# Designing a nanobody against RecN, swap by swap

The target was the DNA repair protein RecN from Bacillota.

Target sequence: MIHDYEELEKHISKVSHFISKEQGKREKILEQIGEIEKSIIDIQNKIDLLEKVSILLQKTSEYARNQAKVQIESLVTNCLQYIFENNIEFEIEIEELYGKPNAEFYVTTKVDDTIIKTKPEQSRGGGVVDIISLALRIAFLQVHKPKIEGPLILDEPAKHVSEDYIFNVADFLKRTSEMFERQIIMVTHNNHLASIGTNAYRVTMKGTESHVEKITPD

Starting nanobody, numbered sequentially rather than by an antibody scheme: QVQLQESGGGLEQPGGSLRLSCATSGVDVPISRSGWYRQAPGKQRELVATFRSGGYTKYADFVEGRFTISRDNAKNTVYLQMNGLRPEDTAVYYCHAVARREGWFFSDLYWGQGTQVTVSS

All structures and effects described here came from comparing computer-predicted interfaces, and none was measured.

## Variant 1: aromatics in CDR2 and CDR3

The nanobody's CDR2 received R to F at position 52 and S to Y at position 53, while CDR3 received R to Y at position 100 and F to Y at position 105. The starting design, which served as the first template, had no reliable placement on RecN, so the old residues had no assignable contacts.

The variant was a poorer predicted binder and was dropped. Its placement was also uncertain, leaving no structural explanation.

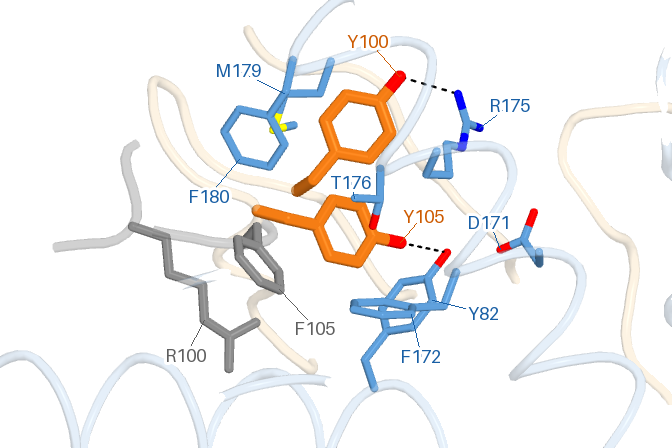
F to Y at position 105 and R to Y at position 100, with old side chains gray, new ones orange and target residues, including Y82, F172 and R175, blue. Only one of the repeated predictions is pictured each time, with dashes for its possible hydrogen bonds; the description keeps to bonds found in a majority of the models.

## Variant 2: isoleucine at 106

A single CDR3 swap, F to I at position 106, replaced an aromatic ring of unknown contacts with a smaller, beta-branched side chain.

The predicted effect was negative. The model still could not place the nanobody with confidence, and the template stayed.

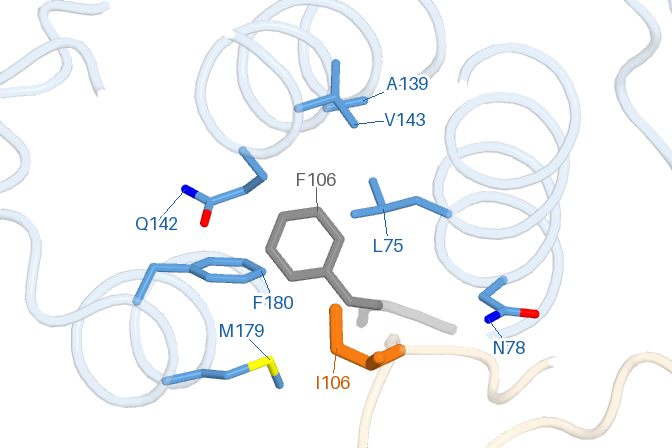
F to I at position 106, with target L75, M179 and F180.

## Variant 3: tyrosine at 52

In CDR2, R to Y at position 52 exchanged a positive charge for a neutral aromatic. The arginine had no established partners.

This variant was less likely to bind, by the model, and was set aside. Without a trustworthy complex, the cause remained open.

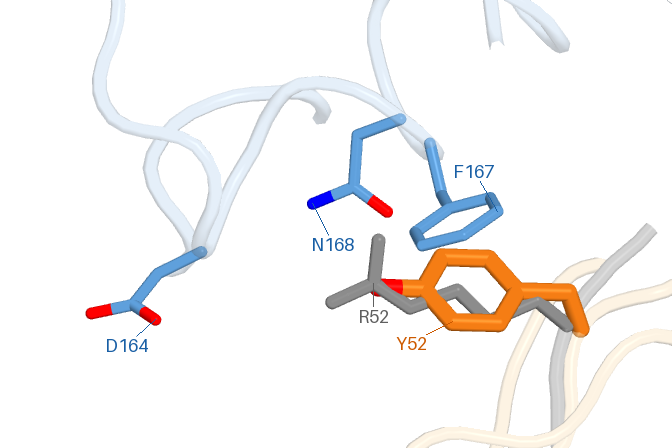
R to Y at position 52, with the old binder overlaid on the new pose beside target D164, F167 and N168.

## Variant 4: positions 53 and 105

S to E at position 53 added an acid to CDR2, and F to S at position 105 removed a ring from CDR3. Neither old residue had dependable contacts.

The result was a predicted loss. Docking remained too uncertain to interpret, and the starting design was kept.

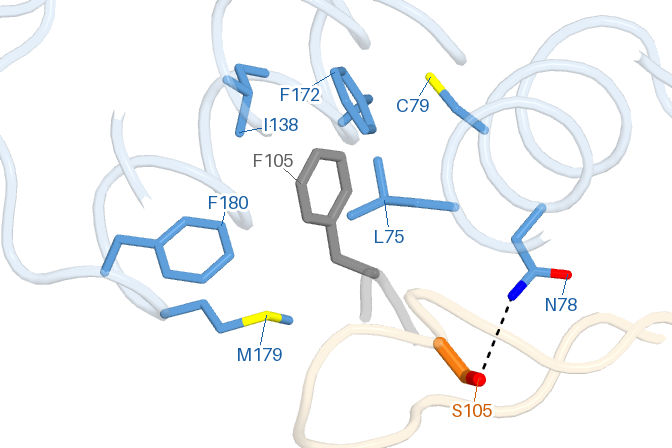
F to S at position 105, with target L75, N78, F172 and M179.

## Variant 5: positions 106 and 109

Two CDR3 hydrophobes, neither with known partners, traded identities: F to L at position 106 and L to F at position 109.

This was a far better predicted binder and became the template. The nanobody now had a well-defined placement, with its L106 against target M179 and F180, and its F109 lying on the target helix at V70, Q71 and S74. Leucine plausibly fitted the nonpolar patch while the broad ring covered the helix surface, although the swaps came together and neither could take sole credit.

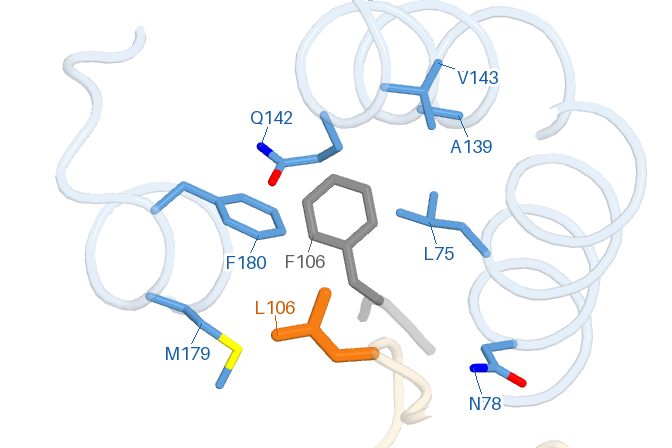
F to L at position 106, with target L75, M179 and F180.

## Variant 6: positions 100 and 105 to 107

CDR3 received R to Y at position 100, F to N at position 105, L to I at position 106 and S to Q at position 107. In the template, R100, S107 and the backbone of F105 all hydrogen-bonded to target N78, and R100 also reached target Q81. The F105 ring rested on target F172 and R175, and L106 on target M179 and F180.

A large predicted loss ruled this variant out. The defined placement vanished, perhaps because the swaps disturbed both the bonds around target N78 and the neighboring hydrophobic packing.

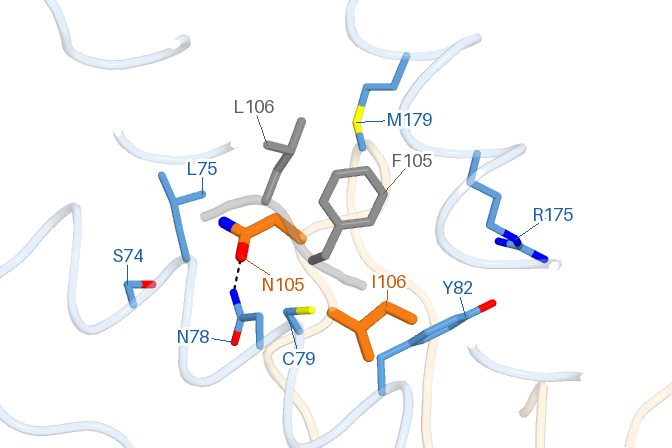
F to N at position 105 and L to I at position 106, with target N78, Y82, R175 and M179.

## Variant 7: positions 103, 106, 107 and 109

The CDR3 swaps were G to S at position 103, L to I at position 106, S to T at position 107 and F to S at position 109. The glycine had no consistent partner. The leucine touched target M179 and F180, the serine bonded to target N78, and the phenylalanine covered target V70, Q71 and S74.

The predicted effect was strongly negative, so the template stayed. No reliable complex emerged. Serine probably could not replace the ring's packing, and adjacent beta-branched residues may have strained the loop.

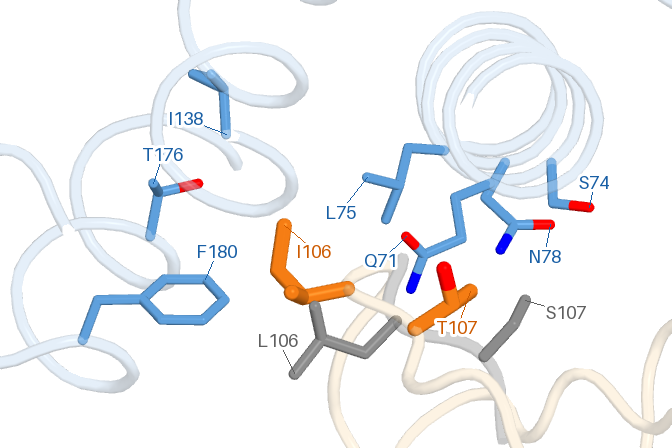
L to I at position 106 and S to T at position 107, with target S74, L75, N78 and F180.

## Variant 8: positions 103, 104, 106 and 107

This CDR3 variant combined G to R at position 103, W to Y at position 104, L to F at position 106 and S to T at position 107. Binder G103 had no regular contact, while W104 leaned on target R175, L106 met target M179 and F180, and S107 bonded to target N78.

By the model, it was far less likely to bind, and it was discarded. Its placement became uncertain. The new arginine might have been repelled by target R175, or the restored ring at 106 might have fitted badly.

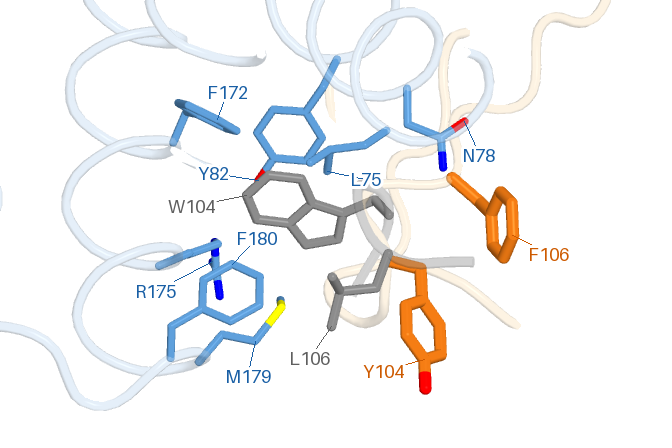
W to Y at position 104 and L to F at position 106, with target R175, M179 and F180.

## Variant 9: phenylalanine at 103

The only swap was G to F at position 103, a CDR3 site with no persistent contact with RecN.

It gave a far poorer predicted binder and was not kept. The model could no longer settle on a complex. Glycine permits backbone angles and tight spaces that other residues tolerate poorly, so it may have shaped the loop. That would also fit variants 7 and 8, which both replaced it.

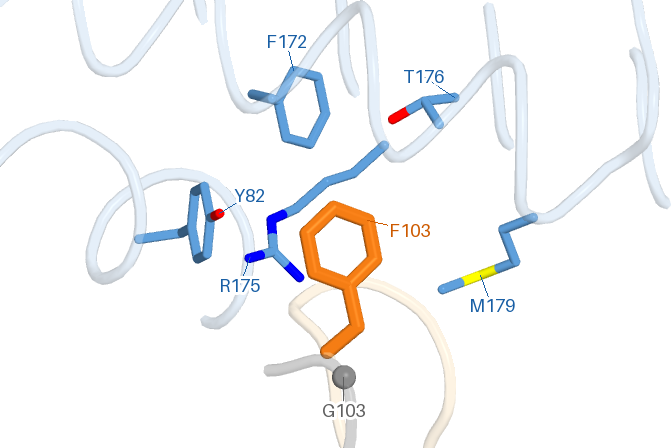
G to F at position 103, with target Y82, F172, R175 and M179.

## Variant 10: leucine at 54

In CDR2, G to L at position 54 replaced a glycine whose backbone hydrogen-bonded to target K110.

A predicted gain made this the new template. The leucine nestled against target N87, E89, T108 and T109, mostly strand residues, and binder Y56 gained contact with target E89 and T108. The added packing apparently outweighed a lost hydrogen bond between binder R100 and target N78.

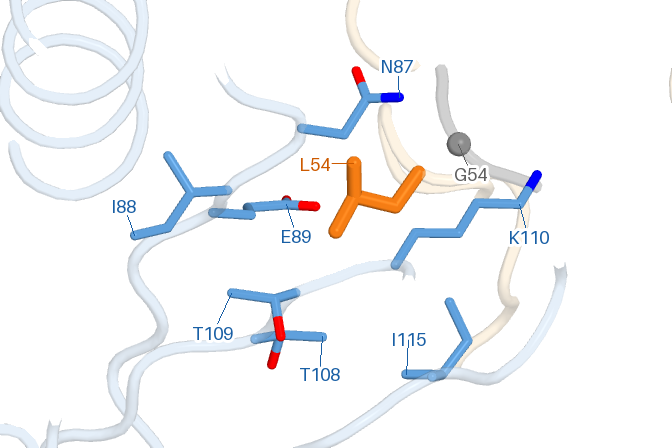
G to L at position 54, with target N87, E89, T108, T109 and K110.

## Variant 11: positions 53, 57, 98 and 99

CDR2 received S to N at position 53 and T to P at position 57, and CDR3 received V to E at position 98 and A to V at position 99. Binder S53 had hydrogen-bonded to target E89, and V98 had only grazed target V70 and S74. The other two had no lasting contacts.

The variant was more likely to bind, by the model, and all four swaps entered the template. Binder N53 made a backbone hydrogen bond to target E89, and E98 bonded to target S74, as S107 now did too. Binder R52 gave up a salt bridge with target E89 but escaped the like charge of target K69, and bonded to target T77 and the F90 backbone. Binder L54 lost touch with target N87. A better-matched polar network was the likely benefit, though no swap was isolated.

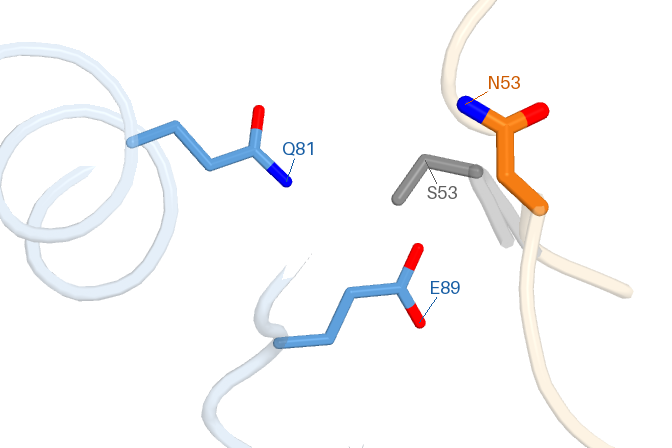
S to N at position 53, with target Q81 and E89.

## Variant 12: positions 54, 55, 103 and 109

The swaps were L to R at position 54 and G to V at position 55 in CDR2, with G to M at position 103 and F to Y at position 109 in CDR3. Binder L54 had lain against target E89 and T108 to K110, and F109 against target V70 and Q71. Binder G55 had brushed target I115, and G103 target Y82 and R175.

The predicted loss was large, and the template stood. No dependable placement survived. Replacing G103 was a suspect, given variant 9, but a positive charge beside target K110 or either remaining swap could have contributed.

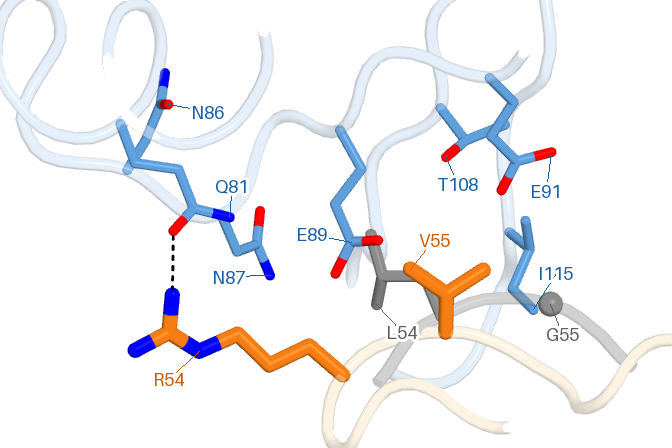
L to R at position 54 and G to V at position 55, with target N87, E89, T108 and I115.

## Variant 13: positions 28, 32, 104 and 109

CDR1 received D to T at position 28 and S to T at position 32, both without stable contacts. In CDR3, W to S at position 104 removed a ring from target R175 and M179, and F to L at position 109 removed another from target V70 and Q71.

This was a poorer predicted binder and was dropped. Binder S104 only skimmed target M179, L109 made no sustained contact, and S107 lost its bond to target S74. Reduced aromatic coverage probably mattered, with leucine seemingly unable to reach the helix as phenylalanine had.

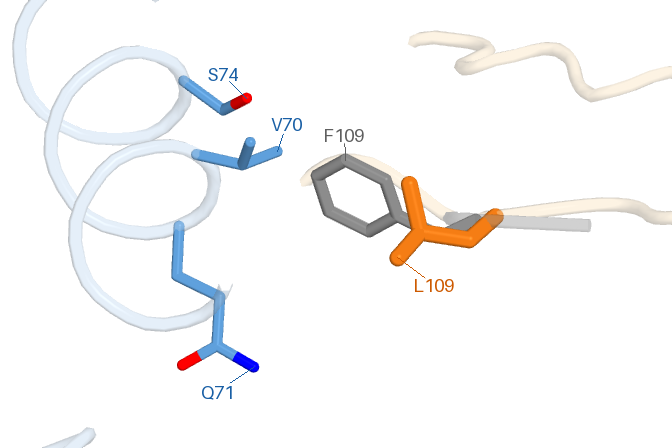
F to L at position 109, with target V70, Q71 and S74.

## Variant 14: lysine at 52

CDR2 received R to K at position 52. On the target, the arginine had formed a salt bridge with E73, rested against E89, and hydrogen-bonded to T77 and the F90 backbone.

The predicted effect was about neutral, and the template kept arginine. Lysine bridged target E73 and E91, possibly offsetting the loss of the arginine's hydrogen bonds and of the backbone bond from binder N53 to target E89. Either cation seemed to suit this acidic patch.

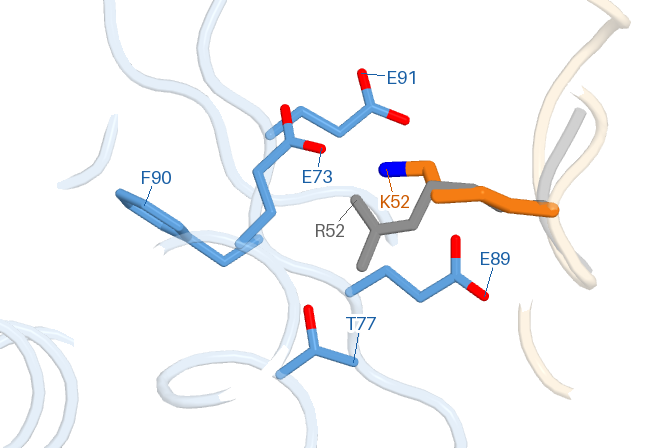
R to K at position 52, with target E73, T77, E89, F90 and E91.

## Variant 15: positions 33, 58, 96 and 105

The swaps were R to V at position 33 in CDR1, K to Y at position 58 in CDR2, and H to V at position 96 and F to M at position 105 in CDR3. Binder R33 had touched target V70 and paired with target E73, and K58 had paired with target E91 and E93, although each also sat near a target lysine. Binder H96 had grazed target V70, while F105 had contacted target N78, Y82, F172, R175 and M179.

The model made this variant far less likely to bind, and it was rejected. Binder V33, Y58 and V96 held no steady contacts. Binder M105 kept the backbone bond to target N78 and settled against target C79, F172 and F180. Binder R52 regained its bridge to target E89 but again approached target K69. In the framework, Y37 lost its bonds to target N66 and Q67, and R45 left target Y63. Removing the salt bridges at 33 and 58 was a plausible cause, inseparable here from the other changes.

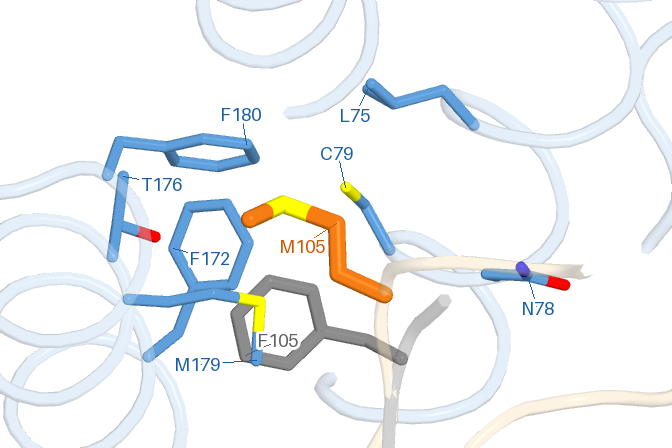
F to M at position 105, with target N78, C79, F172 and F180.

## Variant 16: positions 52 and 104

R to K at position 52 was paired with W to S at position 104. The CDR2 arginine had engaged target E73, T77, E89 and F90, and the CDR3 tryptophan had covered target R175 and M179.

Predicted binding was essentially unchanged, and neither swap was adopted. Lysine retained the links to target E73 and the F90 backbone, while serine scarcely reached target M179. The tryptophan therefore looked dispensable, at least alongside this lysine.

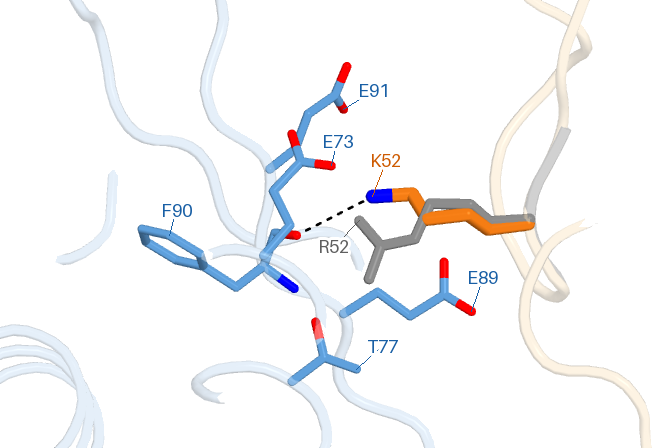
R to K at position 52, with target E73, T77 and F90.

## Variant 17: positions 28 and 102

D to T at position 28 in CDR1 and E to P at position 102 in CDR3 removed two acids with no consistent target partners.

There was no clear predicted gain or loss, and the template stayed. Neither new residue engaged RecN, which probably explained the tolerance. Together with variant 16, this pointed to position 109 as the likeliest source of the loss in variant 13, although position 32 was never tested separately.

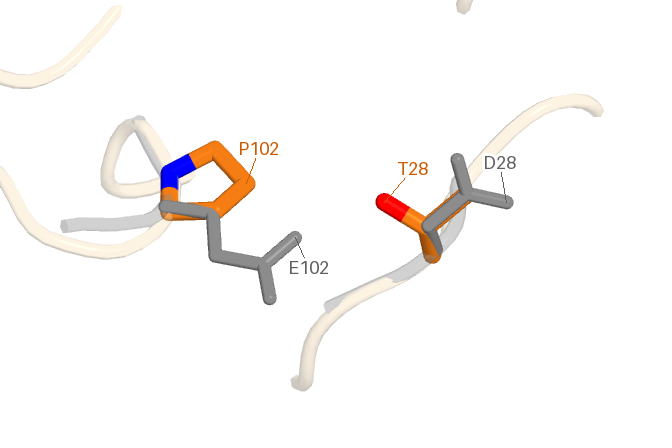
D to T at position 28 and E to P at position 102, with no target residue near enough to draw.

## The final design and what the predictions favored

Variant 11 was the best overall, a far better predicted binder than the start, with a confidently modelled interface. It carried L106 and F109 from variant 5, L54 from variant 10, and its own N53, P57, E98 and V99.

Final sequence: QVQLQESGGGLEQPGGSLRLSCATSGVDVPISRSGWYRQAPGKQRELVATFRNLGYPKYADFVEGRFTISRDNAKNTVYLQMNGLRPEDTAVYYCHAEVRREGWFLSDFYWGQGTQVTVSS

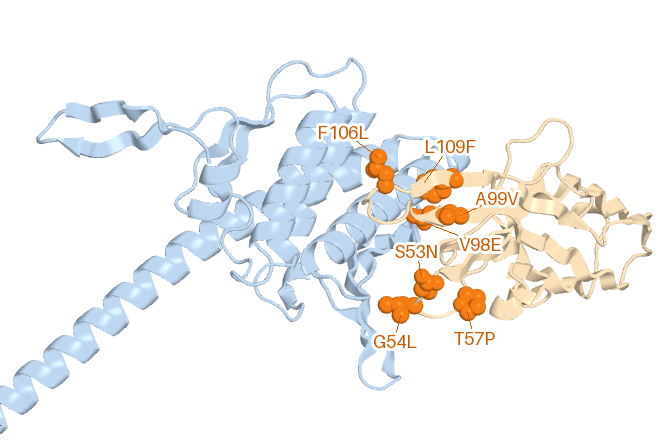
The final complex, with the target pale blue, the binder pale orange and side chains that differ from the start as orange spheres.

On RecN's helices, the predictions favored hydrophobic CDR3 side chains: phenylalanine at 105 against target Y82, F172 and R175, leucine at 106 against target M179, and phenylalanine at 109 over target V70 and Q71. Polar binder residues E98, R100 and S107 complemented them with hydrogen bonds among target S74, N78 and Q81.

Opposite the target's acidic E73, E91 and E93, they favored positive residues at binder positions 33, 52 and 58, with arginine or lysine serving at 52. The target strands around E89 and T108 suited leucine at binder position 54, while framework Y37, Q44 and R45 met the target helix bearing Y63, N66 and Q67.

The model tolerated the swaps tried at binder positions 28 and 102, and serine at 104. The clearest thing to avoid was bulk in place of binder G103. On the less direct evidence of combined swaps, the predictions also disfavored replacing F105, L106 or F109, or removing the positive charges at 33 and 58.